The site considered here, on a GntR-family transcriptional regulator from Halalkalibacterium halodurans, poses a problem of mixed chemistry. It consists mainly of helical surfaces where small and aliphatic residues lie among glutamates, glutamines and basic side chains. A binder must cover the nonpolar parts while accommodating the charges around them.

Target sequence: MTDTFHSSEPIYLQLAERVKRQIVRGELRLGEKLPSVRDMGIEANVNPNTVQRTYRELEGLKIVESKRGQGTFVTEDEQVLQAIREQMKETEISHFVQGMREMGYSDNEIQAGLESYLTEKGASEQ

Starting antibody Fv: VH: EVQLQQSGAELVRAGSSVKMSCKASGYTFTVAFMNWVKQRPGQGLEWIGYIFPGISLTKYNEKFKGKTTLTVDKSSSTAYMQLRSLTSEDSAVYFCARSSFNILGQAMDYWGQGTTLTVSS VL: DISMTQGTSSLSARLGDRVTISCRASQDIREYVNWYQQKPDGTVSLLIYYADNLHSGVPSRFSGSGSGTDYSLTISTLEQEDIATYFCQQSRSTHYTFGGGTKLEIK

Structure prediction before any mutation:
Amino acid sequence: MTDTFHSSEPIYLQLAERVKRQIVRGELRLGEKLPSVRDMGIEANVNPNTVQRTYRELEGLKIVESKRGQGTFVTEDEQVLQAIREQMKETEISHFVQGMREMGYSDNEIQAGLESYLTEKGASEQ
Amino acid sequence: EVQLQQSGAELVRAGSSVKMSCKASGYTFTVAFMNWVKQRPGQGLEWIGYIFPGISLTKYNEKFKGKTTLTVDKSSSTAYMQLRSLTSEDSAVYFCARSSFNILGQAMDYWGQGTTLTVSS
Amino acid sequence: DISMTQGTSSLSARLGDRVTISCRASQDIREYVNWYQQKPDGTVSLLIYYADNLHSGVPSRFSGSGSGTDYSLTISTLEQEDIATYFCQQSRSTHYTFGGGTKLEIK
């Protein structure tokens, strides 16, 4: 973790969100062991108590599970990960569409613009 | 404001099927679970199952597998529960209730008003 | 399946009393317990989630506590509108289960 933390939000919540995104995009796989509290604290430059709070937050959300004497692991429930991926996708789409509507674009204009961007930018980057 | 509006009371014959609805508003329907809960008269609450509308992911209490089918219509933000092969044991109030990954403990934070089902012989 | 036991099915108390409703799980549920209120008209609402978090709009006289297998809901100062049946529910397992309920009456 090389990114800095914002002062307006508790560090353990920010770290929890970063770990959640790592899980959703496949950097941490189903059933994979998370870094130890110590190792994560070193990597993210936060104290161990902050990491413990982070892992408890993720466990409360059912994204990870703690196994006594073995550490903390990404959930083995593929359905949970599928649902989280869908939730995050819909959240990003909703945020994007809301922003475009607030600028006065119609739904047809939004759809056309996105389709053009994906087609044109994808082709130029090949 | 989150609201869950359930369909009206049903009186049906034993052996038949019934389909009841739960219309959601005030939130993005596809990103939260819709749970169904049974309450027989004078008794407690029993979880039936849930559906995650975004990908139609379902989970059922084993007791209700074979009895129930959970579906959604995303375009109308409506969840459905079908009960088949009805018996007097199916006479109850049925609730829909929302839960999500955004709430610790996956609590059912908003509930519908309930649909009363009466099964006659 | 994880069973949830509310040892008291009915409870009477006076206005202003401190009331505690208990819930016991058949195994360690690691604070994955939620509490619901069902009013006499049948309306169900969430009070407490994840053992001790107060749901938005719930009066501060409600609180939750506990760990392991033993959990409780407390009403610090009983009010008339608190006449209801109270249910605990575990979410440690995806097969959610509820306690049998505690009906609270004012004497």

All structures and outcomes reflect how a computational model sees the interface, and none comes from an experiment. Heavy- and light-chain residues carry the prefixes H: and L:, while target residues carry none. Numbering is sequential along each chain and follows no antibody scheme. Each design is built on and compared with the template, the best design up to that point.

## Design 1: CDR-H3

H:p.Phe101Glu is predicted to diminish binding sharply. In the template, H:Phe101 rests on Val80, Ala83 and Ile84, a nonpolar patch on a target helix. The variant has no reliably modelled placement on the target. A carboxylate here would probably shed water without gaining a compensating partner. The template is unchanged.

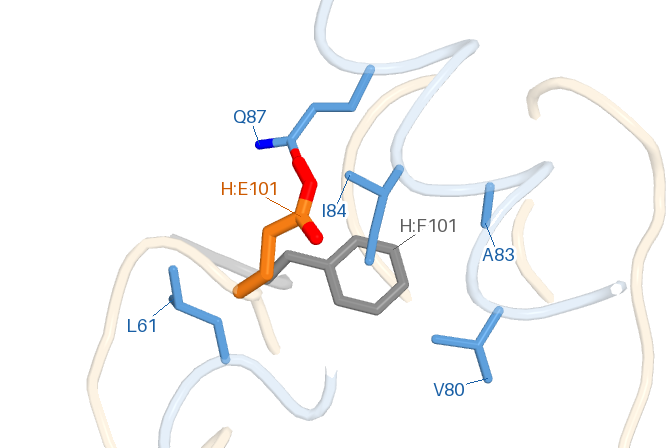
H:p.Phe101Glu near Val80, Ala83 and Ile84, with the old side chain gray, the new one orange and the target's residues blue. Each close-up shows one of several predicted models, with close polar atoms joined by dashes; the description keeps to bonds found in a majority of the models.

## Design 2: CDR-H3 and CDR-L1

The combination of H:p.Gly105Phe, L:p.Arg30Ser and L:p.Tyr32Phe scores far below the template. Originally, H:Gly105 forms a backbone-to-backbone hydrogen bond with Gly60, and L:Arg30 a salt bridge with Glu59. L:Tyr32 lies against Glu59, Gly60 and Lys62 and hydrogen-bonds to the backbone of the first two. The model cannot dock the variant dependably. Crowding near Gly60 and lost polar contacts are both plausible causes, but no single replacement can be blamed. None is kept.

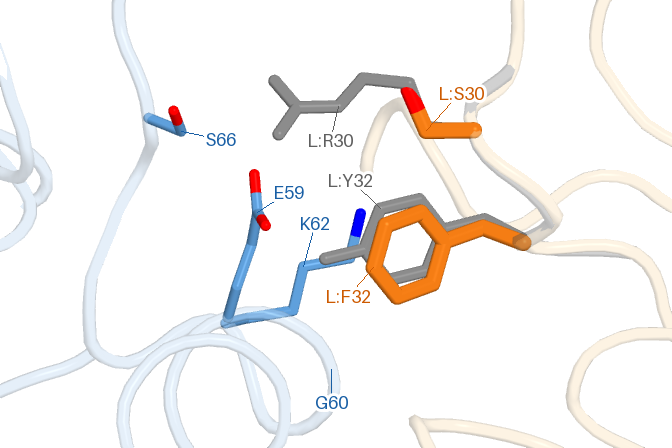
L:p.Tyr32Phe and L:p.Arg30Ser near Glu59, Gly60 and Lys62, with the variant laid onto the template's pose.

## Design 3: CDR-H2 and CDR-H3

With H:p.Gly54Tyr, H:p.Ile55Val and H:p.Phe101Trp, the antibody is predicted to bind much more weakly. In the template, H:Gly54 has no persistent target contact, H:Ile55 touches Gln82 and Ala83, and H:Phe101 covers the nonpolar patch. No trustworthy complex emerges for the variant. The added bulk at H:54 or H:101 may not fit against the helix, although the effects cannot be separated. The set is discarded.

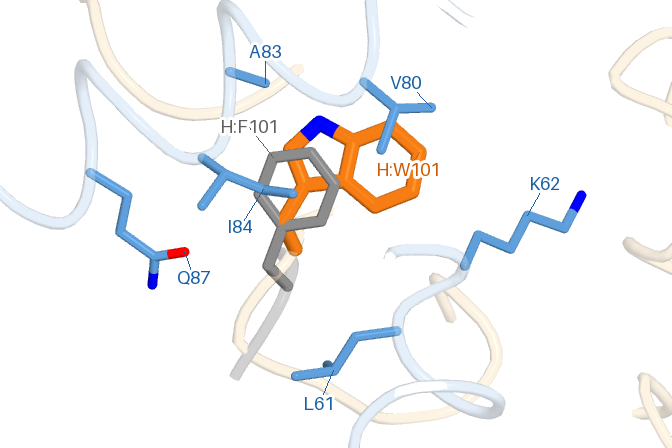
H:p.Phe101Trp near Leu61, Val80, Ala83 and Ile84.

## Design 4: CDR-H1

H:p.Phe33Gln leaves predicted binding about the same. Neither side chain engages the target consistently, which may explain the tolerance. Nearby, Gln87 gains hydrogen bonds with H:Ser100 and the H:Val31 backbone and packs against H:Phe52, without net benefit. The template keeps H:Phe33.

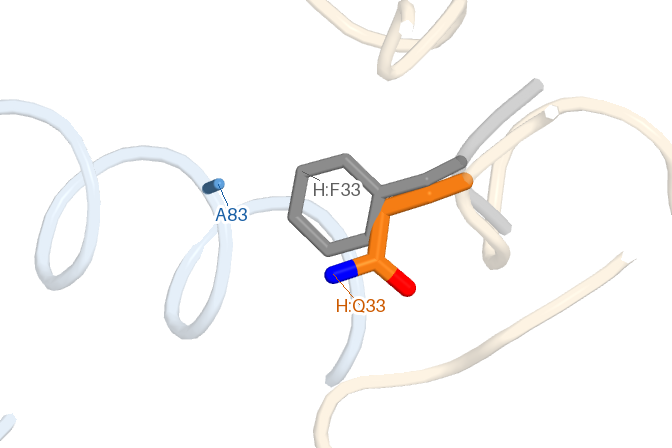
H:p.Phe33Gln near Ala83.

## Design 5: CDR-L2

L:p.Tyr50Arg is predicted to bind far worse. The tyrosine lies over Gly60, where the absence of a side chain lets a ring approach the helix closely. With arginine, the position of the antibody becomes uncertain. The likely costs are the loss of that flat cover and a new positive charge near Arg56. L:Tyr50 stays.

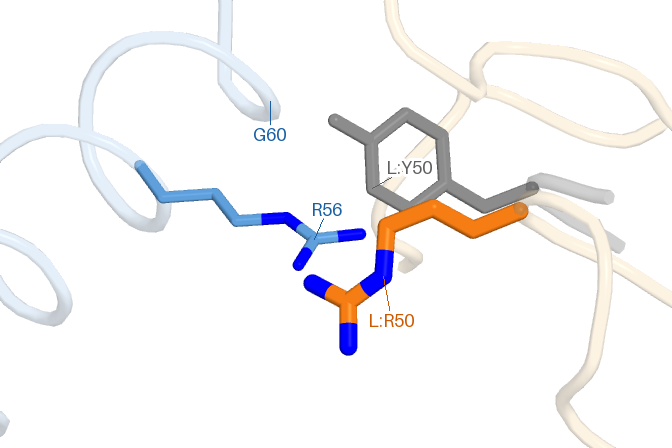
L:p.Tyr50Arg near Arg56 and Gly60.

## Design 6: CDR-L3

L:p.Arg92Pro scores level with the template. The hydrogen bond from this position to Lys62 uses the binder's backbone and survives the replacement, suggesting that the side chain matters little in this template. H:Leu104 gains contact with Glu57, while H:Gln106 and L:Tyr32 gain hydrogen bonds to the backbone of Leu61 and Arg56, respectively. Against this, packing is lost between H:Phe101 and Val80 and between H:Gln106 and Lys62. Proline is not adopted.

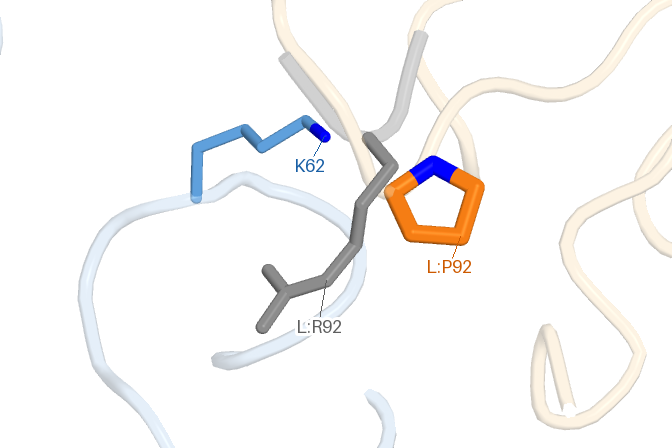
L:p.Arg92Pro near Lys62.

## Design 7: CDR-H2

H:p.Gly54Phe is predicted to diminish binding severely. The glycine makes no lasting target contact, yet the variant yields no credible docked structure, so lost contacts do not explain the result. The loop may need a backbone conformation that favors glycine, or a ring may not fit near Glu86 and Lys89. Either would also be consistent with design 3, which places tyrosine here. Glycine is retained.

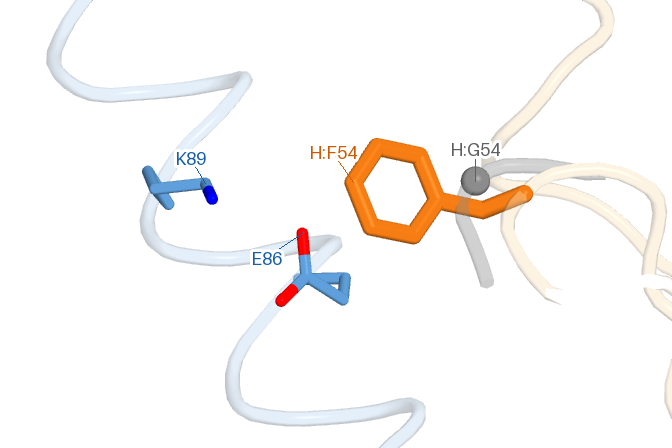
H:p.Gly54Phe near Glu86 and Lys89.

## Design 8: CDR-L3

L:p.Ser93Thr makes no appreciable difference to predicted binding. Both residues only graze Lys62, so the extra methyl group appears to have little to cover. H:Leu104 picks up contact with Glu57, but the template stands.

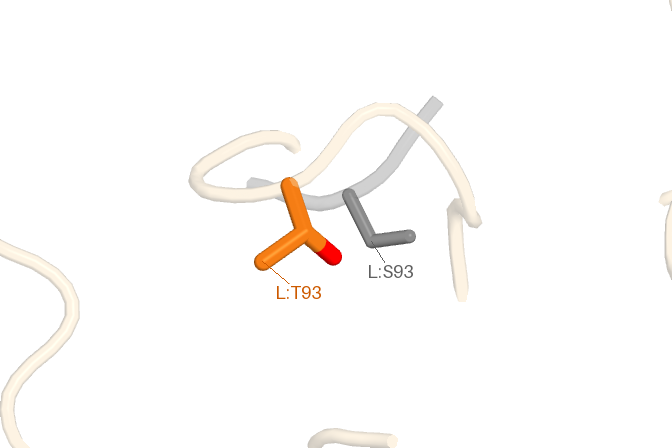
L:p.Ser93Thr, with no target residue close enough to be drawn.

## Design 9: CDR-H2

The H:p.Ile55Trp variant is predicted to bind about as tightly as the template. Isoleucine contacts Gln82 and Ala83, whereas tryptophan contacts Gln82 and Glu86 and hydrogen-bonds to the latter. Other gains include H:Phe33 on Ala83, L:Tyr50 on Arg56 and a hydrogen bond from H:Tyr50 to Gln79, while L:Tyr32 loses its bond to the Gly60 backbone. The new bond to Glu86 may add little because water solvates that residue well. The replacement is not carried forward.

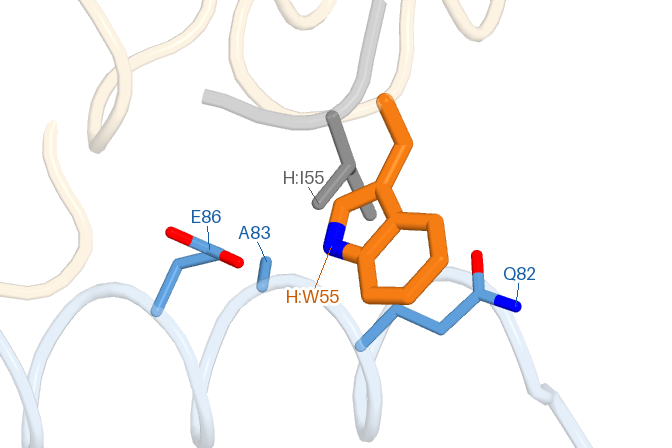
H:p.Ile55Trp near Gln82, Ala83 and Glu86.

## Design 10: CDR-H3

H:p.Phe101Pro is predicted to boost binding. Proline keeps the contacts with Ala83 and Ile84 and trades Val80 for Gln87. H:Phe33 now reaches Ala83, the H:Val31 backbone hydrogen-bonds to Gln87 and H:Tyr50 to Gln79, although L:Tyr32 loses its bond to the Gly60 backbone. Unlike the glutamate and tryptophan tried here, proline is both compact and nonpolar. It may let the heavy chain settle closer to the helix while stiffening the loop. This design becomes the template.

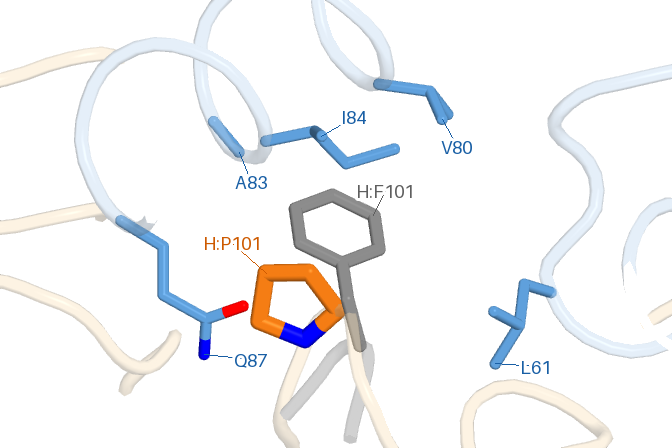
H:p.Phe101Pro near Val80, Ala83, Ile84 and Gln87.

## Design 11: CDR-H2 and CDR-H3

Together, H:p.Leu57Ile, H:p.Gly105Ala and H:p.Gln106Trp score above the template. H:Ile57 keeps the leucine's contact with Gln79 but not that with Gln82. H:Ala105 preserves the backbone pairing with Gly60, so there is evidently room for a methyl group. H:Trp106 packs against Lys62, as glutamine does, but also reaches Val80 and hydrogen-bonds to the Leu61 backbone.

An indole suits this spot because it offers both broad nonpolar surface and a hydrogen-bond donor, though no design isolates its contribution. The gain comes despite the loss of hydrogen bonds from H:Val31 to Gln87 and from H:Tyr50 and H:Thr58 to Gln79. All three replacements enter the template.

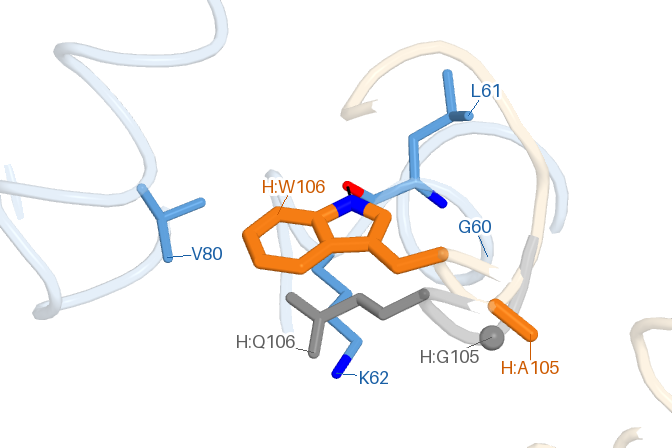
H:p.Gln106Trp and H:p.Gly105Ala near Gly60, Leu61, Lys62 and Val80.

## Design 12: CDR-H3 and CDR-L2

A design carrying H:p.Asn102Arg, H:p.Leu104Val and L:p.Tyr50Gly is predicted to bind much more weakly. H:Arg102 maintains the asparagine's contact with Gln87. The shorter H:Val104, however, only brushes Glu57, Gly60 and Leu61, whereas leucine sits firmly on the last two. L:Gly50 gives up the tyrosine's contacts with Arg56 and Gly60.

H:Trp106 gains packing on Leu61, but L:Tyr32 leaves Lys62, and a new backbone hydrogen bond from L:Arg30 to Arg56 comes with like charges in close proximity. Reduced coverage around Gly60 is a plausible cause and agrees with design 5, but individual effects are unresolved. The template is unchanged.

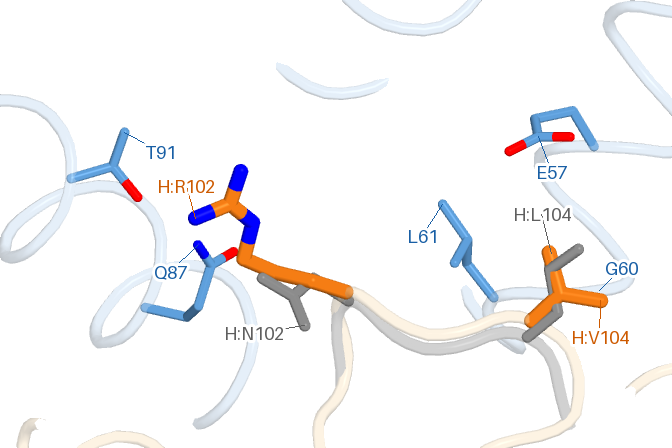
H:p.Leu104Val and H:p.Asn102Arg near Glu57, Gly60, Leu61 and Gln87.

## Design 13: CDR-L2

L:p.His55Phe has no clear effect on predicted binding. Neither ring makes sustained contact with the target, so the added hydrophobicity presumably goes unused. Histidine remains.

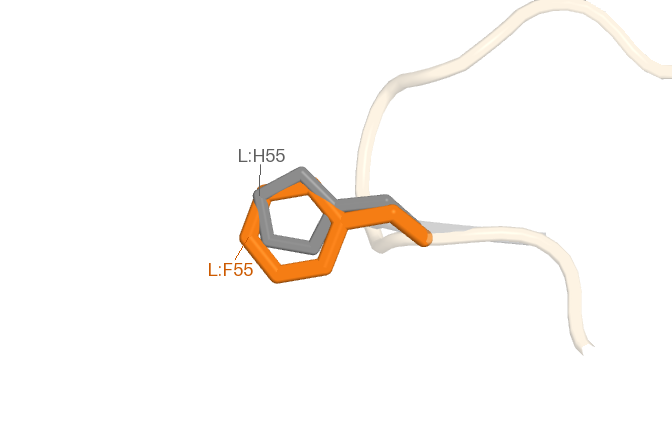
L:p.His55Phe, with no target residue near enough to be shown.

## Design 14: CDR-H2

H:p.Ile55Leu scores on a par with the template. Both isomers lie against Gln82 and Glu86. Taken with the tryptophan of design 9, this suggests that these flexible polar residues accept neighbors of several shapes. Isoleucine is kept.

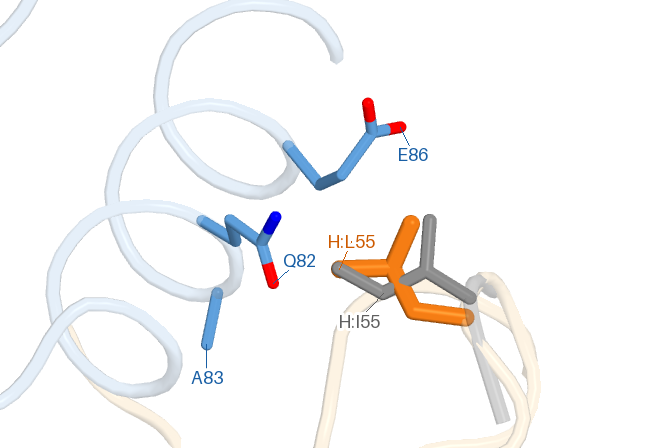
H:p.Ile55Leu near Gln82, Ala83 and Glu86.

## Design 15: CDR-H3 and CDR-L3

Combining H:p.Pro101Gly, H:p.Leu104Asn and L:p.Tyr96Gln is predicted to diminish binding. H:Gly101 loses the proline's contacts with Ile84 and Gln87 and merely skims Leu61. H:Asn104 no longer holds Gly60 and Leu61, and L:Gln96 loses the tyrosine's marginal contact with Lys62.

Contacts of H:Thr28 with Glu90, H:Asn102 with Gln87 and L:Tyr32 with the Glu59 backbone also disappear. New ones from H:Val31 and H:Phe52 to Gln87 and from H:Ile57 to Gln82 do not compensate. Lost nonpolar surface in CDR-H3 is the likeliest explanation, though the replacements are tested only together. None is retained.

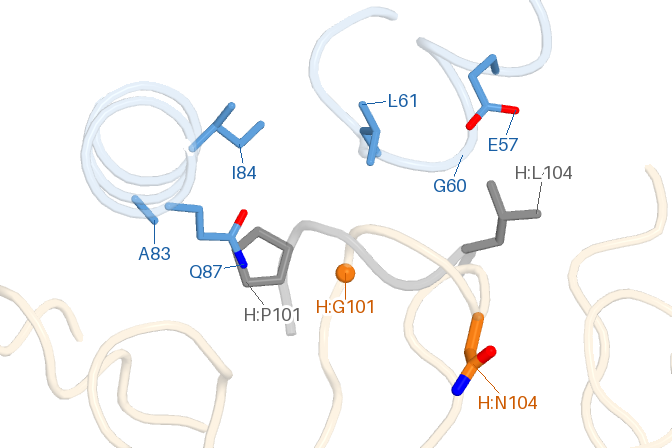
H:p.Leu104Asn and H:p.Pro101Gly near Gly60, Leu61, Ile84 and Gln87.

## Design 16: CDR-L1

With L:p.Glu31Thr, predicted binding is essentially unchanged. The glutamate forms a salt bridge with Arg56, whereas threonine has no stable target contact. The ion pair therefore appears to contribute little, perhaps because its attraction only offsets the cost of desolvation. The template keeps glutamate.

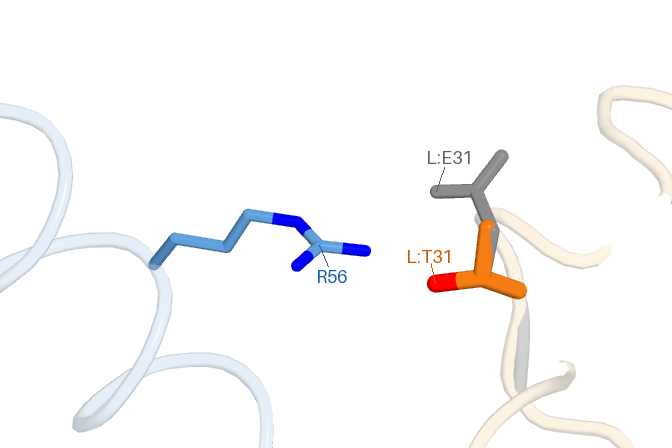
L:p.Glu31Thr near Arg56.

## Design 17: CDR-L1

L:p.Tyr32Phe is predicted to bind more tightly. The ring still covers Glu59, Gly60 and Lys62, while the hydrogen bond to the Glu59 backbone is lost along with the hydroxyl. L:Arg92 now forms a salt bridge with Glu59, possibly because that residue's surroundings readjust. The ring thus seems more important than the hydroxyl. The same replacement appears in design 2, whose large drop may reflect its other replacements or its different template. L:Phe32 is adopted.

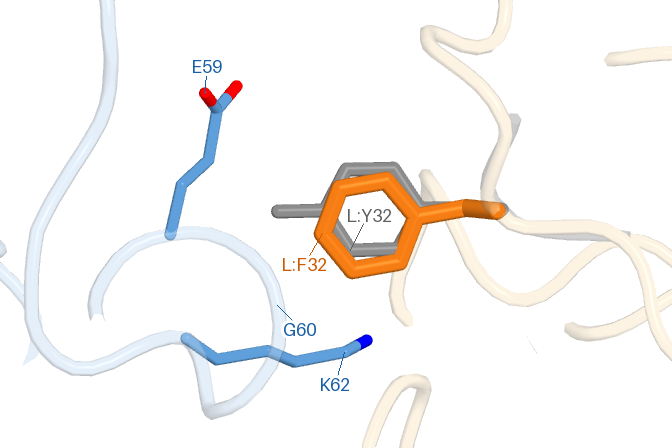
L:p.Tyr32Phe near Glu59, Gly60 and Lys62.

## Final design and site preferences

Design 17 is the best overall, carrying H:p.Leu57Ile, H:p.Phe101Pro, H:p.Gly105Ala, H:p.Gln106Trp and L:p.Tyr32Phe. It is predicted to bind far better than the starting antibody, and its interface is modelled with confidence.

Final sequence: VH: EVQLQQSGAELVRAGSSVKMSCKASGYTFTVAFMNWVKQRPGQGLEWIGYIFPGISITKYNEKFKGKTTLTVDKSSSTAYMQLRSLTSEDSAVYFCARSSPNILAWAMDYWGQGTTLTVSS VL: DISMTQGTSSLSARLGDRVTISCRASQDIREFVNWYQQKPDGTVSLLIYYADNLHSGVPSRFSGSGSGTDYSLTISTLEQEDIATYFCQQSRSTHYTFGGGTKLEIK

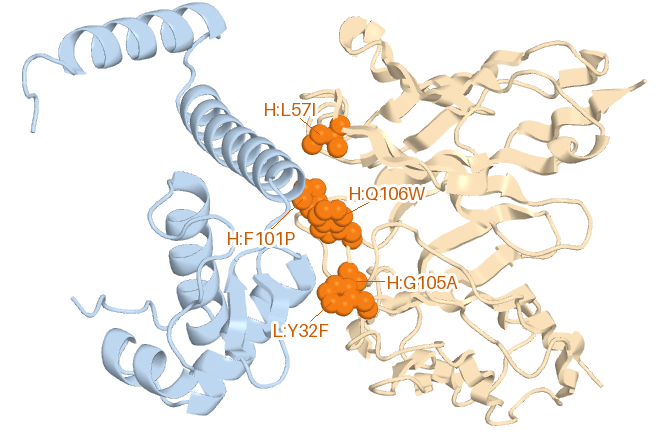
The whole final complex, with the target pale blue, the binder pale orange and the side chains that differ from the start as orange spheres.

The predictions favor close, largely nonpolar coverage of two neighboring regions. Against Ile84 and Gln87, they favor a compact, rigid proline at H:101. Around Gly60, Leu61 and Lys62, they favor leucine at H:104, tyrosine at L:50 and phenylalanine at L:32. A small residue at H:105 and tryptophan at H:106, supported only as part of a group, bond to the target backbone, with the indole extending to Val80.

Polar contacts surround this core: L:Arg30 and L:Arg92 pair with Glu59, H:Lys59 with Asp77 and H:Thr28 with Glu90. Such contacts are not automatically valuable, since removing the salt bridge at L:31 or adding a hydrogen bond at H:55 changes little.

The predictions argue against a carboxylate at H:101, arginine at L:50 and an aromatic ring in place of H:Gly54. On the weaker evidence of combined replacements, they also disfavor tryptophan or glycine at H:101, bulk at H:105, and smaller or more polar side chains that uncover Gly60 and Leu61.